The target is endoribonuclease YbeY from Syntrophomonas wolfei subsp. wolfei.

Target sequence: METMIINQQNKINYTKEMQQVILNVANAVAKMVKLSPNTELSVMIVDNSYIKELNLIYRGENNPTDVLSFAMNELSEEEMDLDLPGEVNVLGDIVVSLEKAVSQSEEYGHSAERELGYLIAHGMLHLLGYDHENEEERNLMRNLEERIMHKVKLER

Starting minibinder sequence: QMNEKEYNKIRKELYKLVVEKFENGGETEEEVIESLEDYLKEKGVSPPFIPPFIFFVKTVLRRLAARKQ

Folding the sequences together gives this model.
Amino acid sequence: METMIINQQNKINYTKEMQQVILNVANAVAKMVKLSPNTELSVMIVDNSYIKELNLIYRGENNPTDVLSFAMNELSEEEMDLDLPGEVNVLGDIVVSLEKAVSQSEEYGHSAERELGYLIAHGMLHLLGYDHENEEERNLMRNLEERIMHKVKLER
Amino acid sequence: QMNEKEYNKIRKELYKLVVEKFENGGETEEEVIESLEDYLKEKGVSPPFIPPFIFFVKTVLRRLAARKQ
């Protein structure tokens, strides 16, 4: 799969290591759920102020969140099948706050890179239609997320 | 307000406009980006959502440019 990343914040130093974590996690998710090789993902890295504005407009919640996901094919599968160049499968967009990732990593006692990877895995599972509205769904998502993070750690 | 249906409706509209301007109209990638940024502003898209939509426009342009080589 191809993952396109843009950094739109200057609060936290966005490193090559962080970029590599995002790419490794995206590829691990793709492999685990057997996404087609021509799947595309976009990732926008932002700060708390920016994601708070998006969250207010999109969900009506006036607070920062760690990640927002915008699925591409939810309501327009038939229209989005209209000859996309190269027959590319666009999974959707992830917007992640690097500020929130860092503060959560400090709270949880692990690296910012690990937290960022977790947020990307979580966001991708949402784009794939996984949910956490009930206990069974939450347990399934957590299990998949743990397997992704284990895979990425084994390749350090 | 921006919800998932409106977000996808705008993305579909942008996709069509990119094709019209770039493939059929012969505009450069920069001309398409500037034109569609102005379009989003005139349409009243909330400013925080303009960068995600422009990033989408760039991804479509990249795919179309790859076909033309």
């Amino acid at each position: 799969m191809e993952t396109m990343i843009i950094n739109q914040q200057n609060k936290i130093n966005y490193t090559k290591e962080m970029q590599q974590v995002i790419l490794n996690v995206a590829n691990a998710v793709a492999k685990m759920v057997k996404l087609s090789p021509n799947t595309e993902l976009s990732v926008m890295i932002v700060d708390n102020s920016y994601i708070k504005e998006l969250n207010l407009i999109y969900r009506g919640e006036n607070n920062p969140t760690d990640v927002l996901s915008f699925a591409m094919n939810e309501l327009s599968e038939e229209e989005m099948d209209l000859d996309l160049p190269g027959e590319v499968n666009v999974l959707g967009d992830i917007v992640v706050s690097l500020e929130k990732a860092v503060s959560q990593s400090e709270e949880y006692g692990h690296s910012a890179e690990r937290e960022l990877g977790y947020l990307i895995a979580h966001g991708m599972l949402h784009l794939l239609g996984y949910d956490h509205e009930n206990e069974e769904e939450r347990n399934l998502m957590r299990n998949l997320e743990e397997r992704i993070m284990h895979k990425v750690k084994l390749e350090r | 307000q921006m919800n998932e249906k409106e977000y996808n409706k705008i993305r579909k509209e942008l996709y069509k406009l990119v094709v019209e301007k770039f493939e059929n109209g012969g505009e450069t990638e920069e001309e398409v980006i500037e034109s569609l940024e102005d379009y989003l502003k005139e349409k009243g898209v909330s400013p925080p959502f303009i960068p995600p939509f422009i990033f989408f426009v760039k991804t479509v342009l990249r795919r179309l440019a790859a076909r033309k080589q």

All structures and binding effects here are computed estimates, and would need confirming by experiment.

## Mutant 1: N3L

N3L is predicted to render the binder neither more nor less potent than its parent, the starting design. In the binder's N-terminal loop, asparagine and leucine alike only graze target Y58, so the added hydrophobic surface probably finds little to cover.

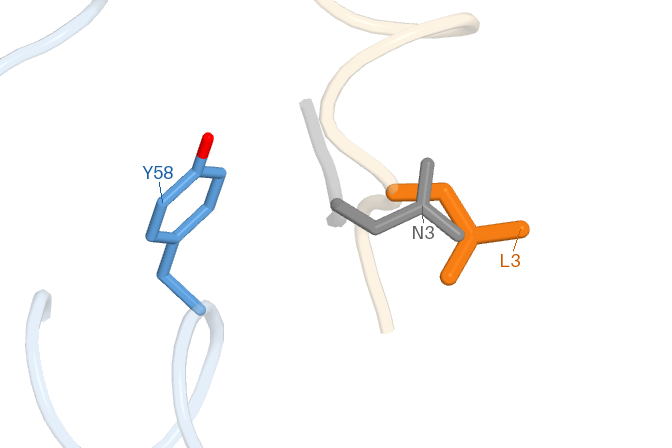
N3L beside target Y58, with the old side chain gray, the new one orange and target residues blue. Throughout, dashed lines are the polar contacts of just the one model drawn; a bond that most other predictions lack is treated as absent in the text.

## Mutant 2: F55Q

The computed binding outcome for F55Q, compared with the parent, is a wash. In binder helix 3, F55 lies against target strand residues M4, I6, S42 and M44. Glutamine keeps that packing and adds hydrogen bonds to target S42 and the backbone of M4 and V43. These may only repay the cost of taking its amide out of water.

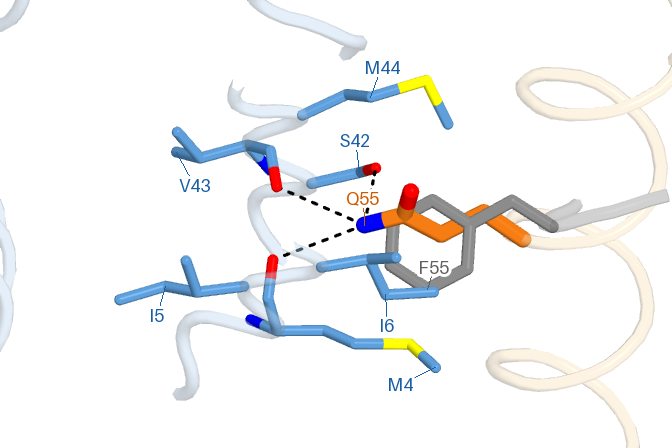
F55Q with target M4, I5, I6, S42, V43 and M44.

## Mutant 3: M2L

The predicted call on M2L is no effect on binding. The binder's loop methionine skims target I57 and Y58, while leucine forms a main-chain hydrogen bond with the I57 backbone. That bond does not involve the new side chain and brings no evident benefit.

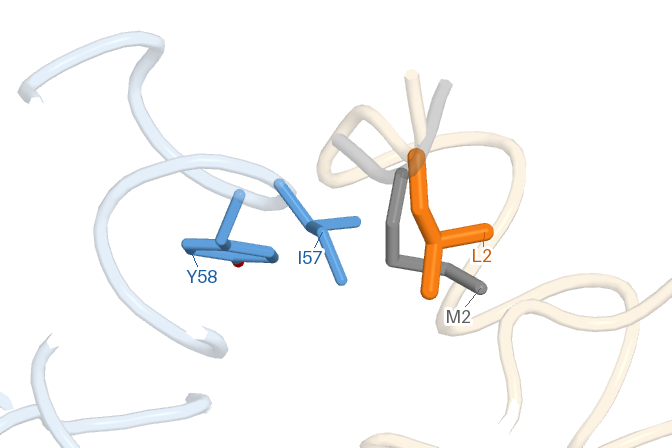
M2L near target I57 and Y58.

## Mutant 4: S46Y

For the S46Y mutant, predicted affinity falls relative to the parent. S46 sits in the binder loop before helix 3, in marginal contact with target I57. Tyrosine may be too bulky here, but the mutant cannot be placed reliably on the target, so the cause is uncertain.

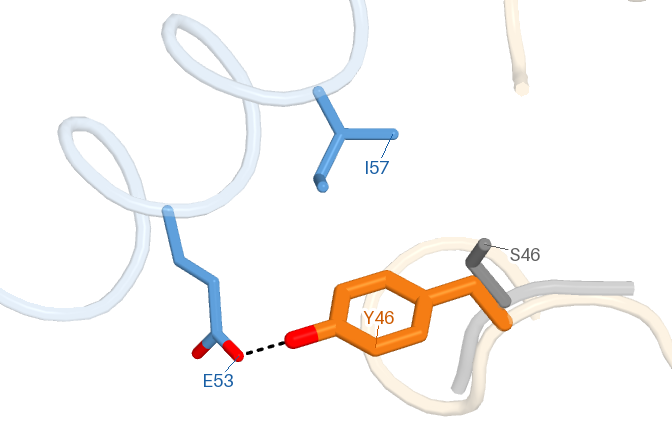
S46Y with target E53 and I57.

## Mutant 5: Y7W

Y7W renders the binder less potent in the prediction. From binder helix 1, Y7 rests against target F70 and hydrogen-bonds to target D93. Tryptophan is larger and lacks the hydroxyl, which could spoil both interactions, though the modelled complex is too uncertain to show this.

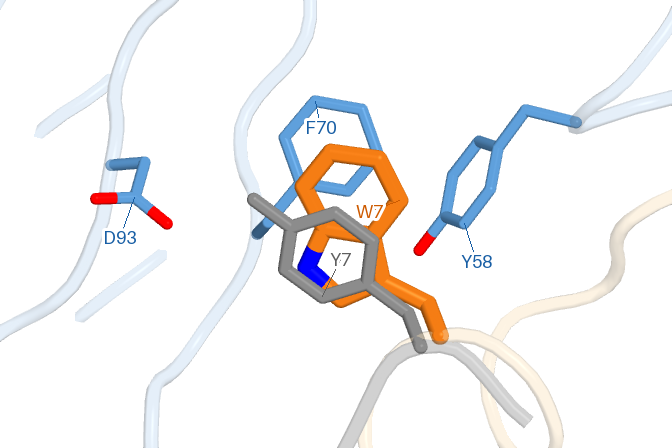
Y7W among target Y58, F70 and D93.

## Mutant 6: M2F

Against the parent, M2F comes out even in computed binding. Phenylalanine settles against target I57, which the loop methionine only brushes, but binder R63 loses its salt bridge to target E40. Like leucine, it offers no net advantage at position 2.

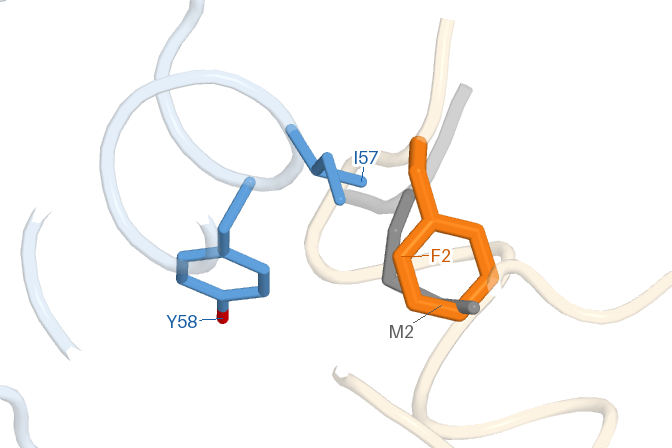
M2F beside target I57 and Y58.

## Mutant 7: F49T

For F49T, the prediction is reduced binding. F49, early in binder helix 3, fits against a hydrophobic patch of target L54, I57, Y58 and F70. No dependable bound arrangement emerges for the mutant, but a small, polar threonine is unlikely to cover the same surface.

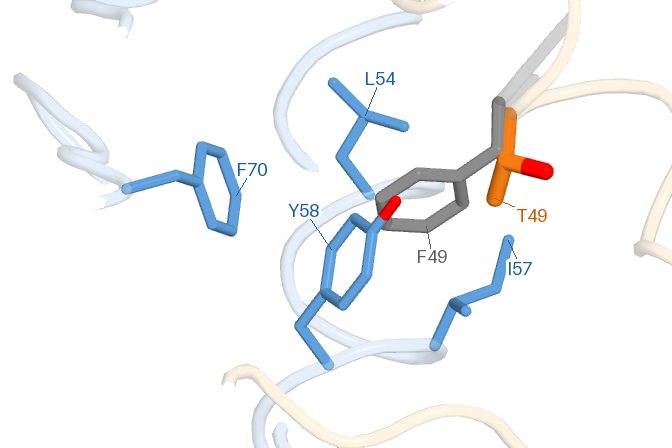
F49T with target L54, I57, Y58 and F70.

## Mutant 8: N3W

With N3W, expected affinity drops below the parent's. The binder's loop asparagine hardly reaches target Y58, and the mutant's placement is unresolved, so contacts do not explain the loss. Since leucine is tolerated here, the size of tryptophan is a likelier problem than the removal of asparagine.

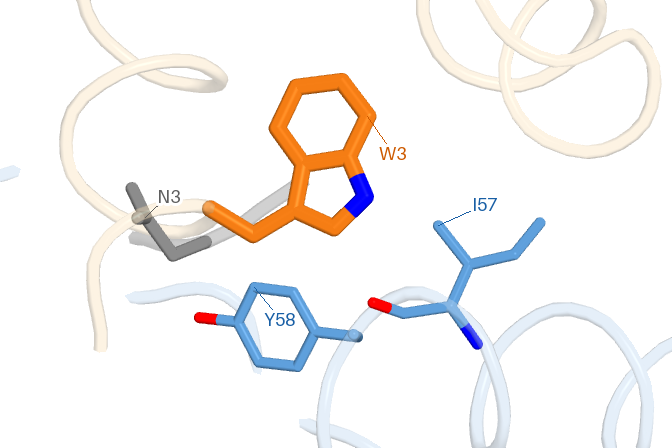
N3W near target I57 and Y58.

## Mutant 9: L64F

L64F leaves the binder's predicted potency about where it is. L64, in binder helix 3, has no lasting contact with the target, and phenylalanine just reaches target loop residues P85 and G86. The position seems too peripheral for a ring to help.

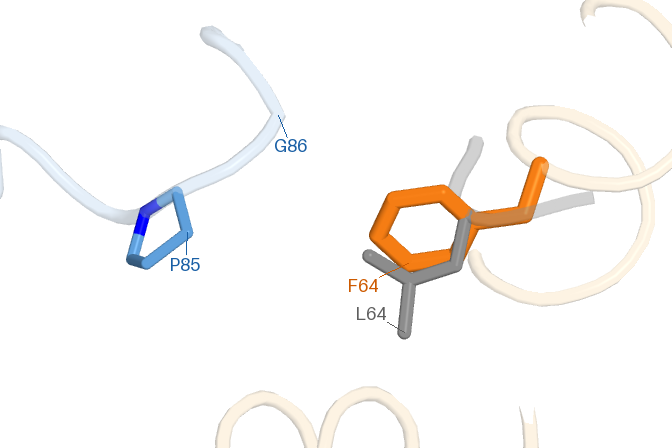
L64F beside target P85 and G86.

## Mutant 10: R11K/F55M

The modelled binding outcome for R11K/F55M is neither a gain nor a loss. In binder helix 1, lysine keeps arginine's salt bridge to target D93 and packing against M72, but loses the hydrogen bond to the target A71 backbone. In helix 3, methionine covers the same target residues as F55, plus I5 and V43. Both edits preserve the general chemistry, although opposing effects could be cancelling.

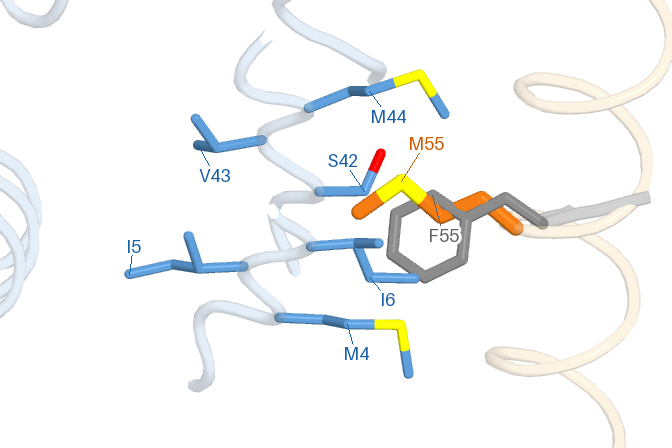
F55M with target M4, I5, I6, S42, V43 and M44.

## Mutant 11: P51L

P51L is predicted to do little to binding, so the starting design remains the parent. In binder helix 3, proline leans on target Y50, whereas leucine meets target Q8 and M44. This looks like an even exchange of packing partners.

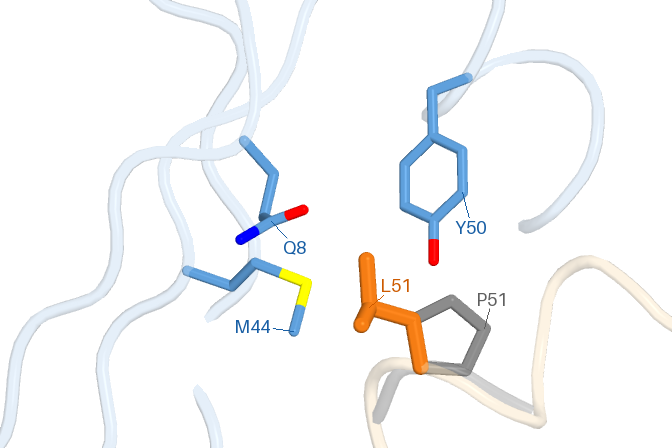
P51L among target Q8, M44 and Y50.

## Mutant 12: P48A

For the P48A mutant, predicted affinity rises, and it becomes the parent. At the start of binder helix 3, alanine keeps proline's backbone hydrogen bond to target Y50 and its packing against E53, while giving up target I57. The contacts do not explain the gain. Removing the proline ring may let the helix seat more comfortably.

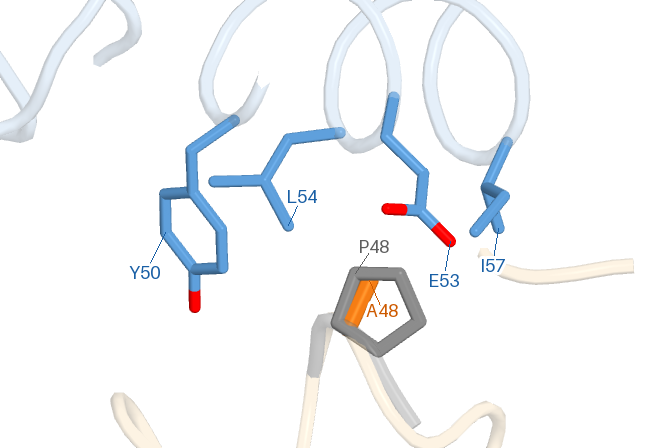
P48A with target Y50, E53, L54 and I57.

## Mutant 13: K12V/R62K

K12V/R62K is predicted to render the binder less potent than the P48A parent. In binder helix 1, valine keeps lysine's contact with target L82 and also meets target E79, but has no charge to complement that acid. In helix 3, lysine retains the R62 salt bridge to target E2 but loses the packing against target M4. Either edit could be responsible, and neither is kept.

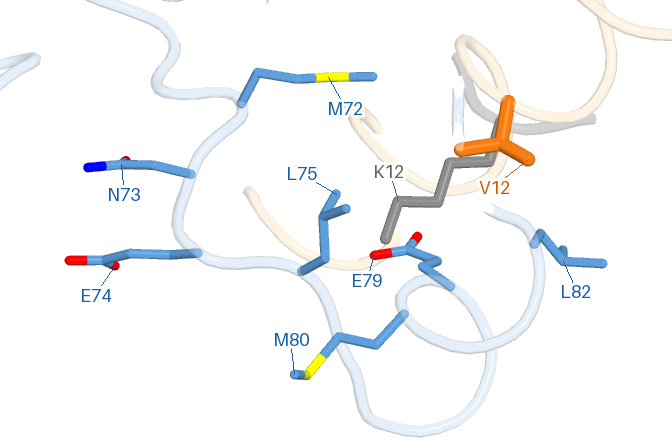
K12V beside the target loop that includes L75, E79 and L82.

## Mutant 14: N3Y/R62F

The computed binding outcome for N3Y/R62F, relative to the parent, is a loss. Tyrosine in the binder's loop engages target Y58 as faintly as asparagine does. In helix 3, phenylalanine gives up arginine's salt bridge to target E2 and only skims E2 and M4. The missing charge pair is a plausible cause, but N3W suggests that a large ring at position 3 could also contribute.

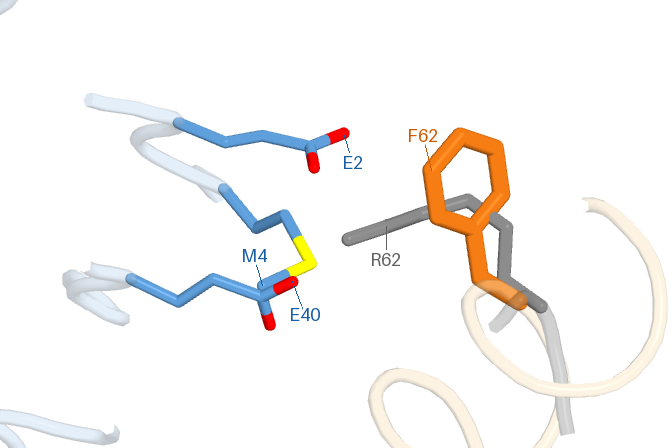
R62F with target E2, M4 and E40.

## Mutant 15: P52L

The predicted call on P52L is greatly enhanced binding, and it joins P48A in the parent. Proline at this position in binder helix 3 contacts only target M44. Leucine keeps that contact and extends to target L54, F70 and V95, apparently filling a hydrophobic hollow beside binder F49. Replacing proline also restores a backbone NH, which may steady the helix.

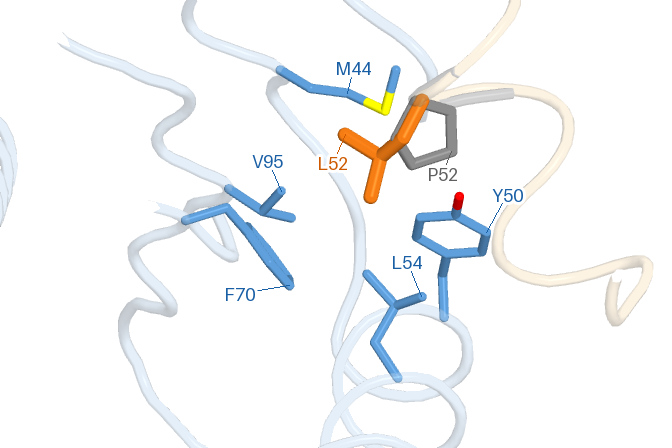
P52L among target M44, Y50, L54, F70 and V95.

## Mutant 16: E4L/K58M

For the E4L/K58M mutant, predicted affinity rises over the parent's, and both edits are kept. In binder helix 1, E4 makes only glancing contact with target Y58 and A71, while leucine nestles against target Y58, F70, A71 and E74. Binder F49 meanwhile loses its contact with target Y58. Binder position 58, in helix 3, has no persistent target contact as lysine or methionine. The new leucine packing is a plausible explanation, but neither edit is tested alone.

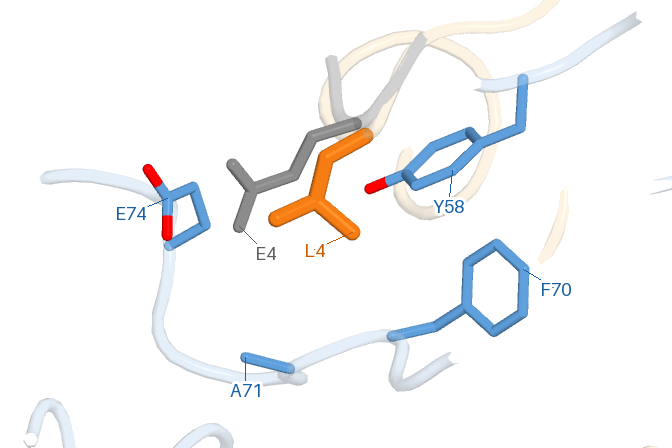
E4L with target Y58, F70, A71 and E74.

## The resulting design and what the target favors

The best design carries E4L/P48A/P52L/K58M and is predicted to bind far better than the start, with a confidently modelled interface.

Final sequence: QMNLKEYNKIRKELYKLVVEKFENGGETEEEVIESLEDYLKEKGVSPAFIPLFIFFVMTVLRRLAARKQ

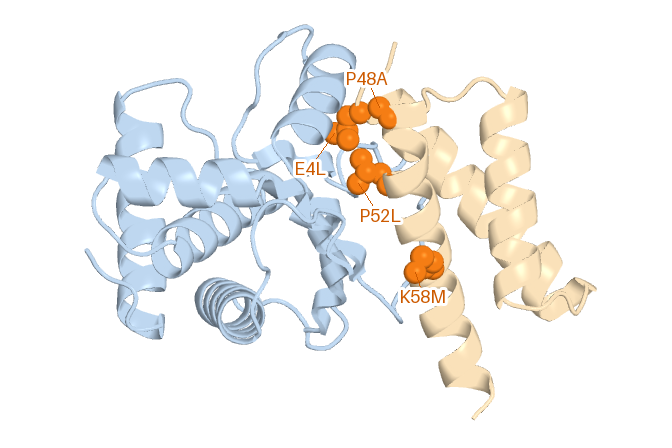
The whole final complex, with the target pale blue, the binder pale orange and side chains that differ from the start as orange spheres.

The predictions chiefly favor hydrophobic coverage of target M44, L54, I57, F70 and V95, supplied by an aromatic ring at binder position 49 and leucine at 52. Alanine is preferred to proline at binder position 48, though replacing the proline at 51 with leucine brings nothing. Leucine at binder position 4 extends the coverage to target Y58 and A71, with the caveat that it is only assessed alongside K58M. Binder position 55 is more permissive, accepting phenylalanine, glutamine or, together with R11K, methionine against the target strands.

Around this core, the models favor polar partners for the target's acids. Binder Y7 and a positive side chain at 11 engage target D93, while binder R62, R63 and R67 pair with target E2, E40 and E87, respectively. K12 and R62 are best retained in the binder, although the evidence comes from paired edits.

The predictions argue against threonine at binder position 49, tryptophan at 7, and bulky aromatics at loop positions 3 and 46. Hydrophobic swaps at the binder's fringe, at 2 and 64, leave computed binding level, whereas the largest predicted gain comes with a side chain that reaches into the central nonpolar patch.